Side-chain substitutions in a minibinder against a Helicobacter bizzozeronii SPOR domain-containing protein

The surface that this 91-residue minibinder covers centres on a strand near the end of its target, a SPOR domain-containing protein from Helicobacter bizzozeronii, and spreads onto neighbouring strands, loops and a helix. The binder's fourth strand pairs with that target strand, backbone to backbone, while its loops meet the target helix and its second helix lies against the sheet.

Target sequence: VPTPIPQNPAPKALSAPSIPKGFYLQVGVFSKTPNPHFLEQIKQYPHQVQEINGQKRYLIGPYANREQADAQIAPITEHIGKPVHVEIK

Starting binder sequence: MKYNKENLILLKETEYKGYKIKIYYDKKKKSYVPKGDYDLNGQPQSLIMLIDIYNPKLLKKLKKLPKKEAYKEIEKYFKEFIDDYEEQLNQ

Modelled complex:
């Protein structure tokens, strides 16, 4: 009986997939590893990390609409830092 | 309360550093919504400047101005916001 090969997705390190559409709060862009506190805090949120020009761009989201993202600005500012509101189309 | 897209009035459209800037006024909220459309690595995106959070001093100034004067101030500060954003992305 042939054993089905599990679809084990390859590590995503070699691909640069597009960011899902939605509203995001950009909380940092770093050329070096961010401090451990930042990394611990961002793990508490759904987020994307995008490589741009040798830097890592950290986006919290996606949110379905602008109002949902806006509602998160105050707690994210308190816990992580002041975000930039960005829509990915 | 439902979002109502018909409350937005476009006051100004211009371009700066490849960003298509659109400054809206929301009649229901009585607030300005400046938005800049751009492309980043082939993916369309928009910057949205929340004036009450990003520049509360600008918000106070805008309350004293008619809309035709207010959007000129918003355009000035949004261009500065774009400059800061680009500096962040290129560092």
């Amino acid at each position: 009986v042939p054993t089905p090969i599990p679809q084990n997705p390859a590590p995503k390190a070699l691909s640069a997939p597009s960011i899902p559409k939605g509203f995001y709060l950009q909380v940092g862009v770093f050329s070096k590893t961010p401090n451990p506190h930042f990394l611990e805090q961002i793990k508490q949120y759904p987020h994307q990390v995008q490589e741009i020009n040798g830097q890592k761009r950290y986006l919290i989201g996606p949110y379905a609409n602008r109002e949902q993202a806006d509602a998160q600005i105050a707690p994210i500012t308190e816990h992580i830092g002041k975000p930039v509101h960005v829509e990915i189309k | 309360m439902k979002y109502n897209k018909e409350n937005l009035i476009l006051l100004k459209e211009t371009e700066y550093k490849g960003y298509k800037i659109k400054i809206y006024y929301d009649k229901k909220k009585k607030s300005y919504v400046p938005k800049g459309d751009y492309d980043l690595n082939g993916q369309p995106q928009s910057l949205i400047m929340l004036i009450d959070i990003y520049n509360p001093k600008l918000l106070k100034k805008l309350k004293k101005l008619p809309k035709k004067e207010a959007y000129k101030e918003i355009e000035k500060y949004f261009k500065e916001f774009i400059d800061d954003y680009e500096e962040q992305l290129n560092q």

All structures and binding effects described here are computed, not measured. Each step alters the baseline, meaning the best design so far, and is judged against it.

Step 1. The Y85S variant is predicted to bind far less tightly than the baseline. In the binder's second helix, Tyr85 hydrogen-bonds to target Arg57 and rests against target Val84. With serine, the binder cannot be placed reliably, so loss of the ring's packing is a plausible cause but only an inference.

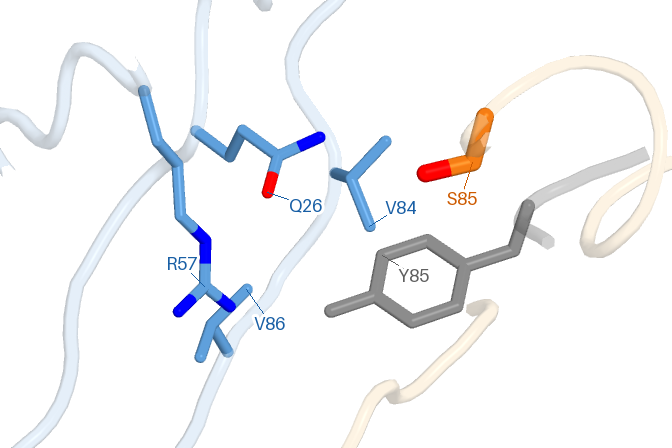
Y85S beside target Gln26, Arg57, Val84 and Val86, with the old side chain in gray, the new in orange and target residues in blue. In every panel, a dashed line is a polar contact in that particular model; the discussion ignores those that don't recur across predictions.

Step 2. The predicted effect of L47F on binding is a large reduction. Leu47, on the binder's pairing strand, only grazes target Val84, His85 and Val86. Phenylalanine presses against both valines, but the salt bridge from binder Lys35 to target Glu87 disappears, as does packing between binder Gln43 and target Ile19. The larger ring may push its neighbours out of position.

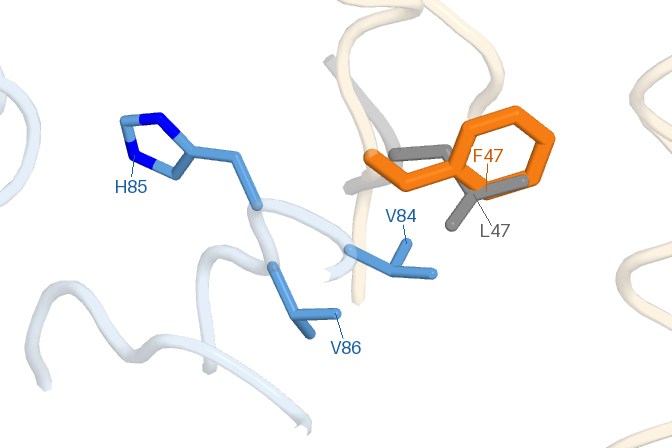
L47F with target Val84, His85 and Val86.

Step 3. The binder bearing Q45V is expected to stick far worse than the baseline. Gln45, also on the pairing strand, hydrogen-bonds to target Arg57 and lies against target Ile88. Valine trades both for contact with target Val86. New polar contacts elsewhere apparently cannot make up for the loss of glutamine's reach and amide group.

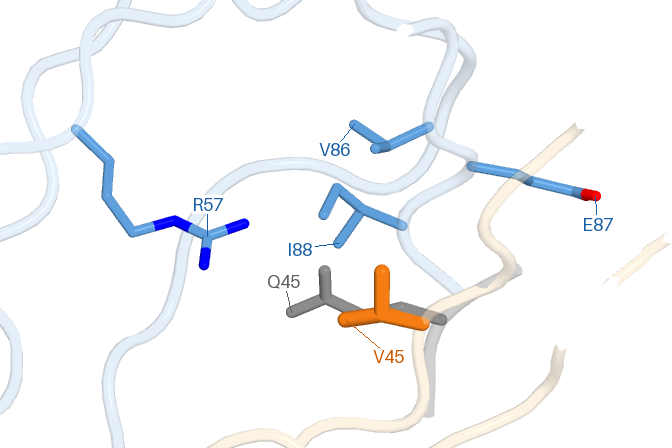
Q45V with target Arg57, Val86, Glu87 and Ile88.

Step 4. Much weaker binding is computed for Q43Y. Binder Gln43 touches target Ser18, Ile19 and Ile88 and hydrogen-bonds to the Ile19 backbone. The variant yields no dependable model of the complex, though a bulky ring may simply not fit at this end of the strand.

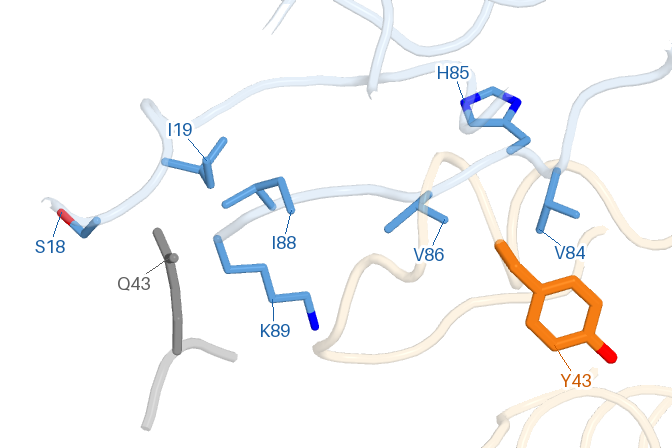
Q43Y, laid onto the earlier design's pose, with target Ser18, Ile19, Ile88 and Lys89 among the residues drawn.

Step 5. The complex formed with K29R is likely tighter than the baseline's. In a binder loop, Lys29 forms a salt bridge with target Glu67 but sits near the like charge of target Arg66. Arginine merely brushes Arg66, so its own contacts do not explain the gain. The benefit may be indirect, since binder Asp26 now pairs with target Arg66, and binder Leu89 and Asn90 reach target Val29 and Asn53, respectively. K29R joins the baseline.

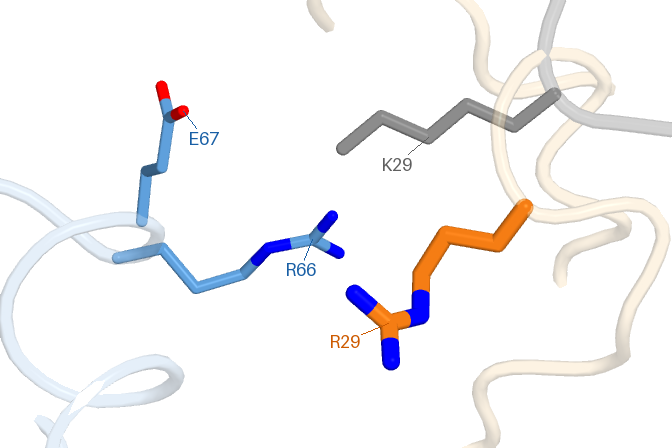
K29R with target Arg66 and Glu67.

Step 6. The Q45M/Y54F variant is modelled as binding far less tightly than the baseline. Binder Met45 retains packing against target Val86 and Ile88 but loses the hydrogen bond to Arg57. In a binder loop, Phe54 touches target Ile73 and Lys82 without the hydrogen bonds that Tyr54 makes to Lys82 and the Pro83 backbone. Either substitution, or both, could be responsible.

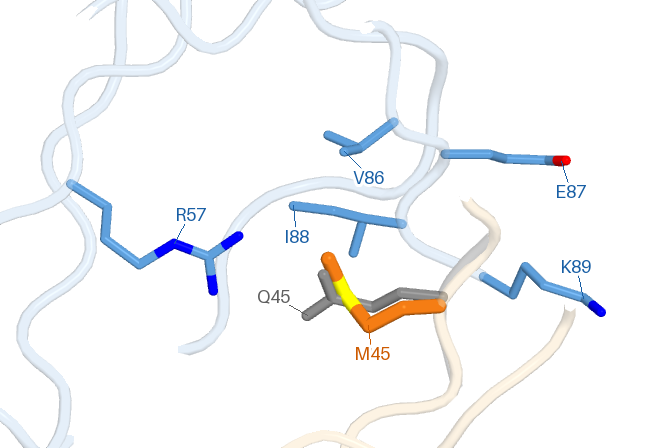
Q45M with target Arg57, Val86, Glu87, Ile88 and Lys89.

Step 7. The computed effect of L40I is a large reduction in binding. At this position in the binder's third strand, both leucine and isoleucine rest against target Ile52, so the contacts leave the result unexplained. Isoleucine branches closer to the backbone, which might spoil the fit.

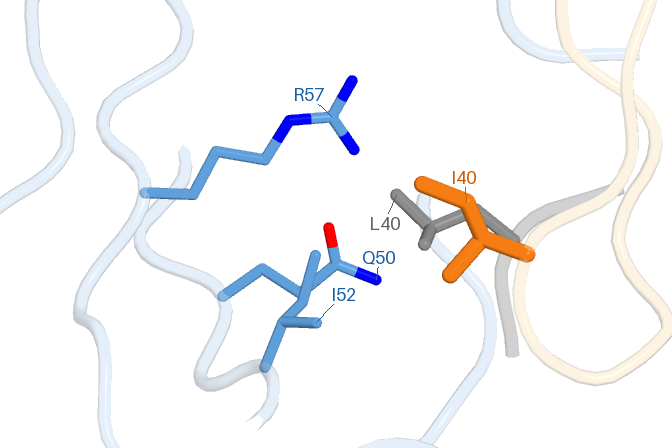
L40I with target Gln50, Ile52 and Arg57.

Step 8. With I48V, the binder is predicted to hold the target far worse than the baseline does. Binder Ile48 nestles among target Phe23, Arg66 and His85. Valine, one carbon smaller, keeps the Arg66 contact and backbone pairing with His85 but no longer packs against Phe23 or His85, suggesting that it underfills the site. Polar links elsewhere also go, including that from binder Asp26 to target Arg66.

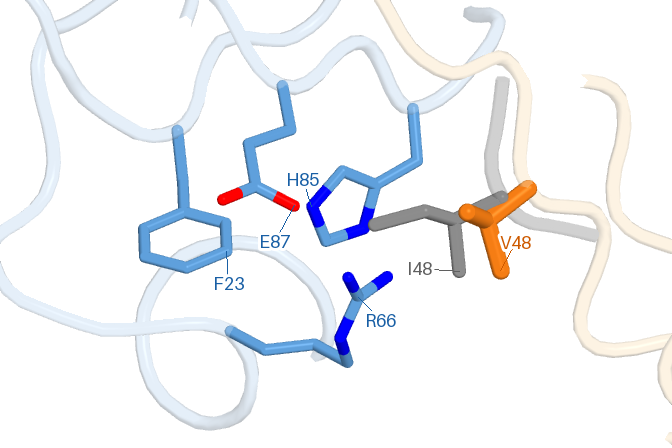
I48V with target Phe23, Arg66, His85 and Glu87.

Step 9. Tighter binding is computed for S46R/Y85F. Binder Ser46 pairs its backbone with target Glu87 and hydrogen-bonds to target Lys89. Arginine keeps the pairing, adds a salt bridge to Glu87 and lies along Lys89 despite their like charges. Binder Phe85 stays against target Val84 but gives up the hydrogen bond to target Arg57, which binder Tyr38 now engages. Alongside step 1, this suggests that the ring matters more than its hydroxyl. Neither substitution can be credited alone, and both are carried forward.

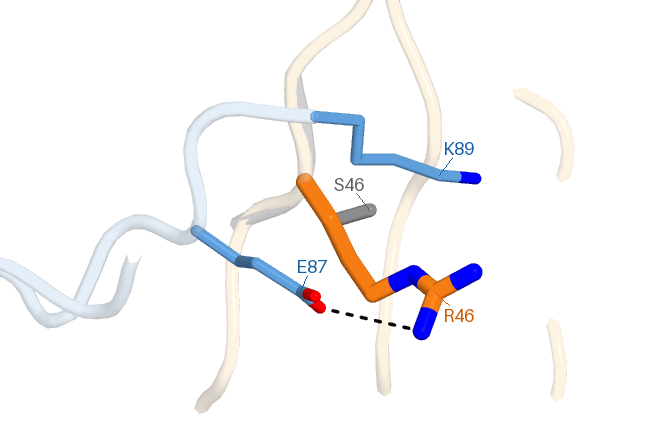
S46R with target Glu87 and Lys89.

Step 10. The complex formed with I53M/Q88F is likely much looser than the baseline's. At binder loop position 53, methionine touches target Ile73 just as isoleucine does. In the second helix, Phe88 exchanges the hydrogen bond from Gln88 to target Gln26 for packing against target Val29 and a backbone hydrogen bond to target Gln55. Binder Ile48 also parts from target Phe23. These losses may matter, but the two substitutions cannot be separated.

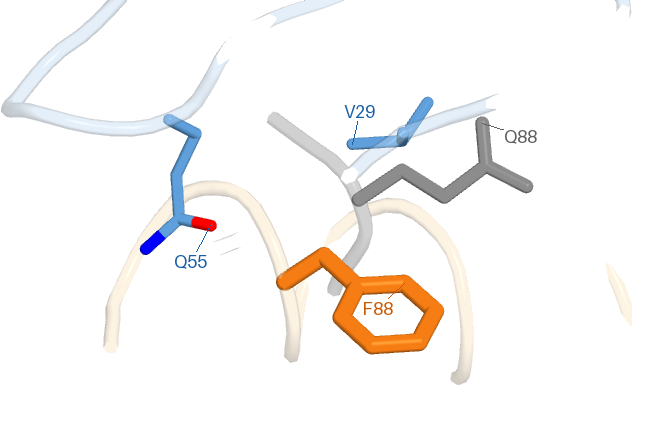
Q88F with target Val29 and Gln55, the old binder laid onto the new pose.

Step 11. The L50S variant is predicted to bind more tightly than the baseline. Binder Leu50 sets a nonpolar side chain against charged Asp70 on the target helix. Serine instead hydrogen-bonds to target Asp70 and Arg66, and binder Arg29 gains a salt bridge to Asp70. A small polar residue seems to suit this charged patch and may leave room for the arginine. L50S enters the baseline.

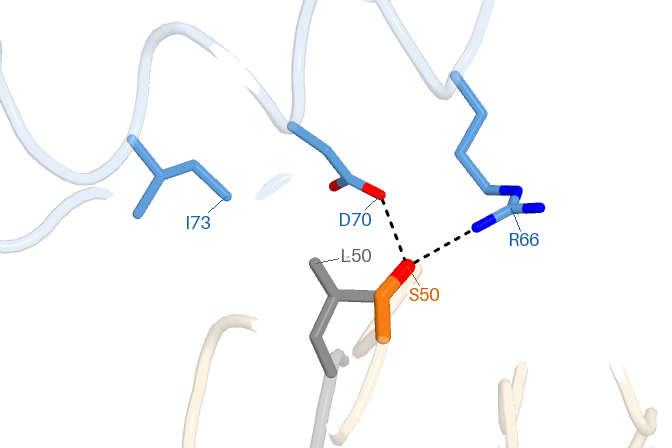
L50S with target Arg66, Asp70 and Ile73.

Step 12. The modelled effect of D26M is a reduction in binding. Asp26, on the binder's second strand, forms a salt bridge with target Arg66 while lying near negatively charged target Glu67. Methionine hardly reaches Arg66, and some packing elsewhere is lost. The attraction appears to be worth more than relief from the repulsion.

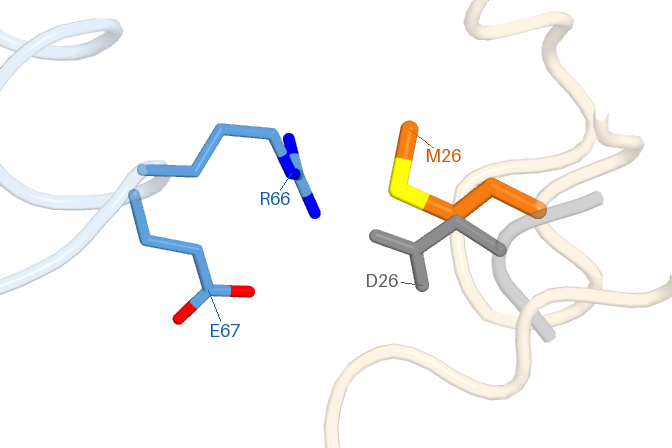
D26M with target Arg66 and Glu67.

Step 13. The binder bearing Q43V is expected to stick about as well as the baseline. Valine gives up glutamine's hydrogen bond to the target Ile19 backbone and its contact with target Ile88, meeting target Pro17 instead. That bond therefore looks replaceable, which points to tyrosine's size or shape as the trouble in step 4. The baseline keeps Gln43.

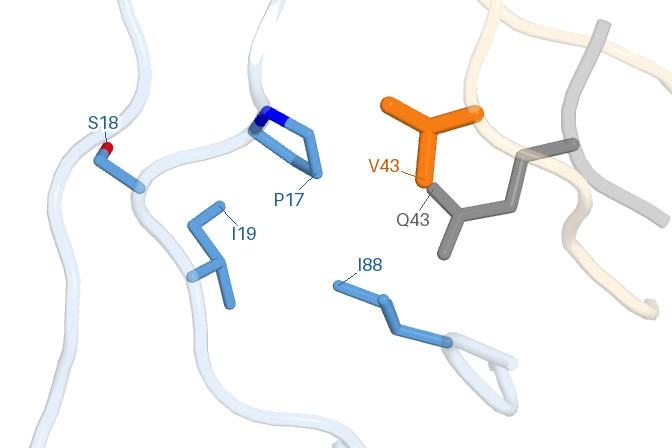
Q43V with target Pro17, Ser18, Ile19 and Ile88.

Step 14. Essentially unaltered binding is computed for R29K. Binder Arg29 lies against target Asp70 and forms a salt bridge with it, whereas lysine only skims target Glu67. The contacts do not explain why undoing step 5 now costs so little, although the substitutions adopted since may have lessened arginine's advantage. Arg29 stays.

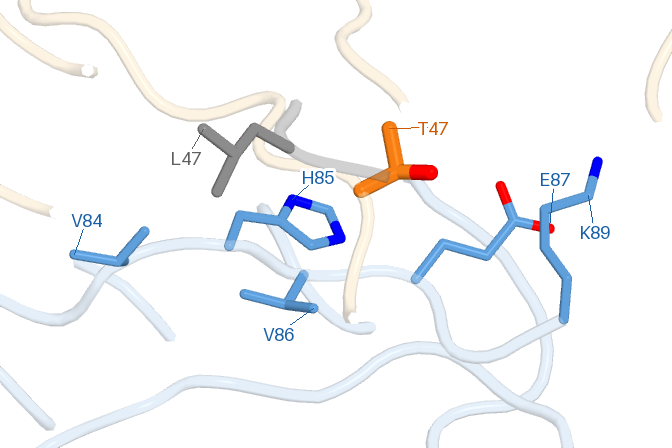
L47T, laid onto the earlier design's pose, with target Val84, His85, Val86, Glu87 and Lys89.

Step 15. The complex formed with L47T is likely far looser than the baseline's. Although binder Leu47 makes only glancing contact with target Val84, His85 and Val86, threonine leaves the binder without a trustworthy placement. Given step 2, leucine's size and nonpolar character may help to position the pairing strand.

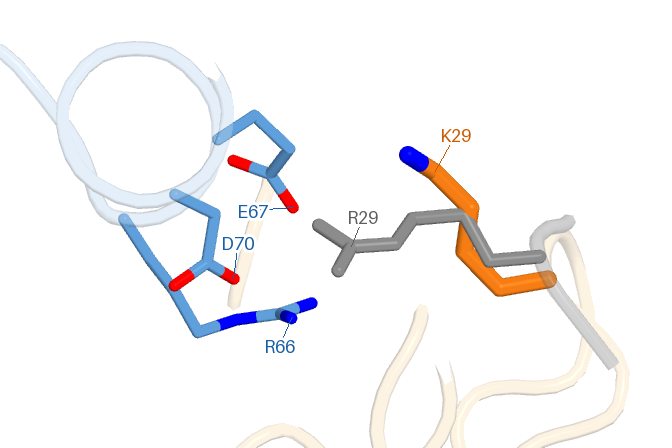
R29K with target Arg66, Glu67 and Asp70.

Step 16. The R29N variant is predicted to bind less tightly than the baseline. Short, neutral asparagine loses the salt bridge to target Asp70 and finds no lasting contact of its own. Binder Asp26 and Val33 also let go of target Arg66. Since lysine is tolerated, a long, positively charged side chain may help to organise this region.

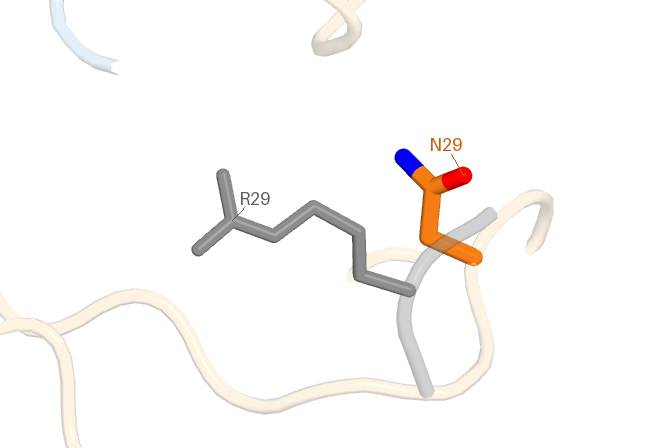
R29N, with the old binder laid onto the new pose and no target residue near enough to draw.

The best design is the baseline reached in step 11, which carries K29R/S46R/L50S/Y85F and is predicted to bind far more tightly than the starting binder.

Final binder sequence: MKYNKENLILLKETEYKGYKIKIYYDKKRKSYVPKGDYDLNGQPQRLIMSIDIYNPKLLKKLKKLPKKEAYKEIEKYFKEFIDDFEEQLNQ

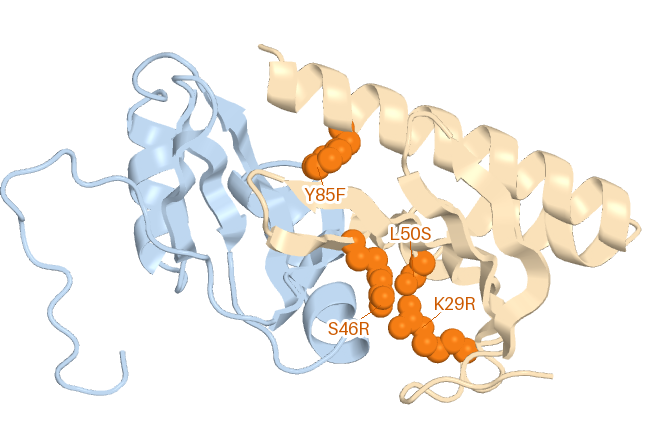
The whole final complex, with the target in pale blue, the binder in pale orange and the side chains that differ from the start as orange spheres.

Against this target, the predictions favor a binder strand that pairs with target His85, Glu87 and Lys89 and carries well-fitted side chains: glutamine at 45 to reach target Arg57, leucine at 47, and isoleucine at 48 to fill the space by target Phe23. They also favor leucine at binder position 40 and an aromatic ring at 85 over target Val84, with binder Arg46 and Phe85 supported as a pair. Facing target Arg66 and Asp70, they prefer an acidic residue at binder position 26, a small hydrogen-bonding one at 50 and a long basic one at 29. The changes to avoid are a bulky ring at 43 or 47, smaller side chains at 47, 48 or 85, isoleucine at 40, and nonpolar replacements at 26 or 45.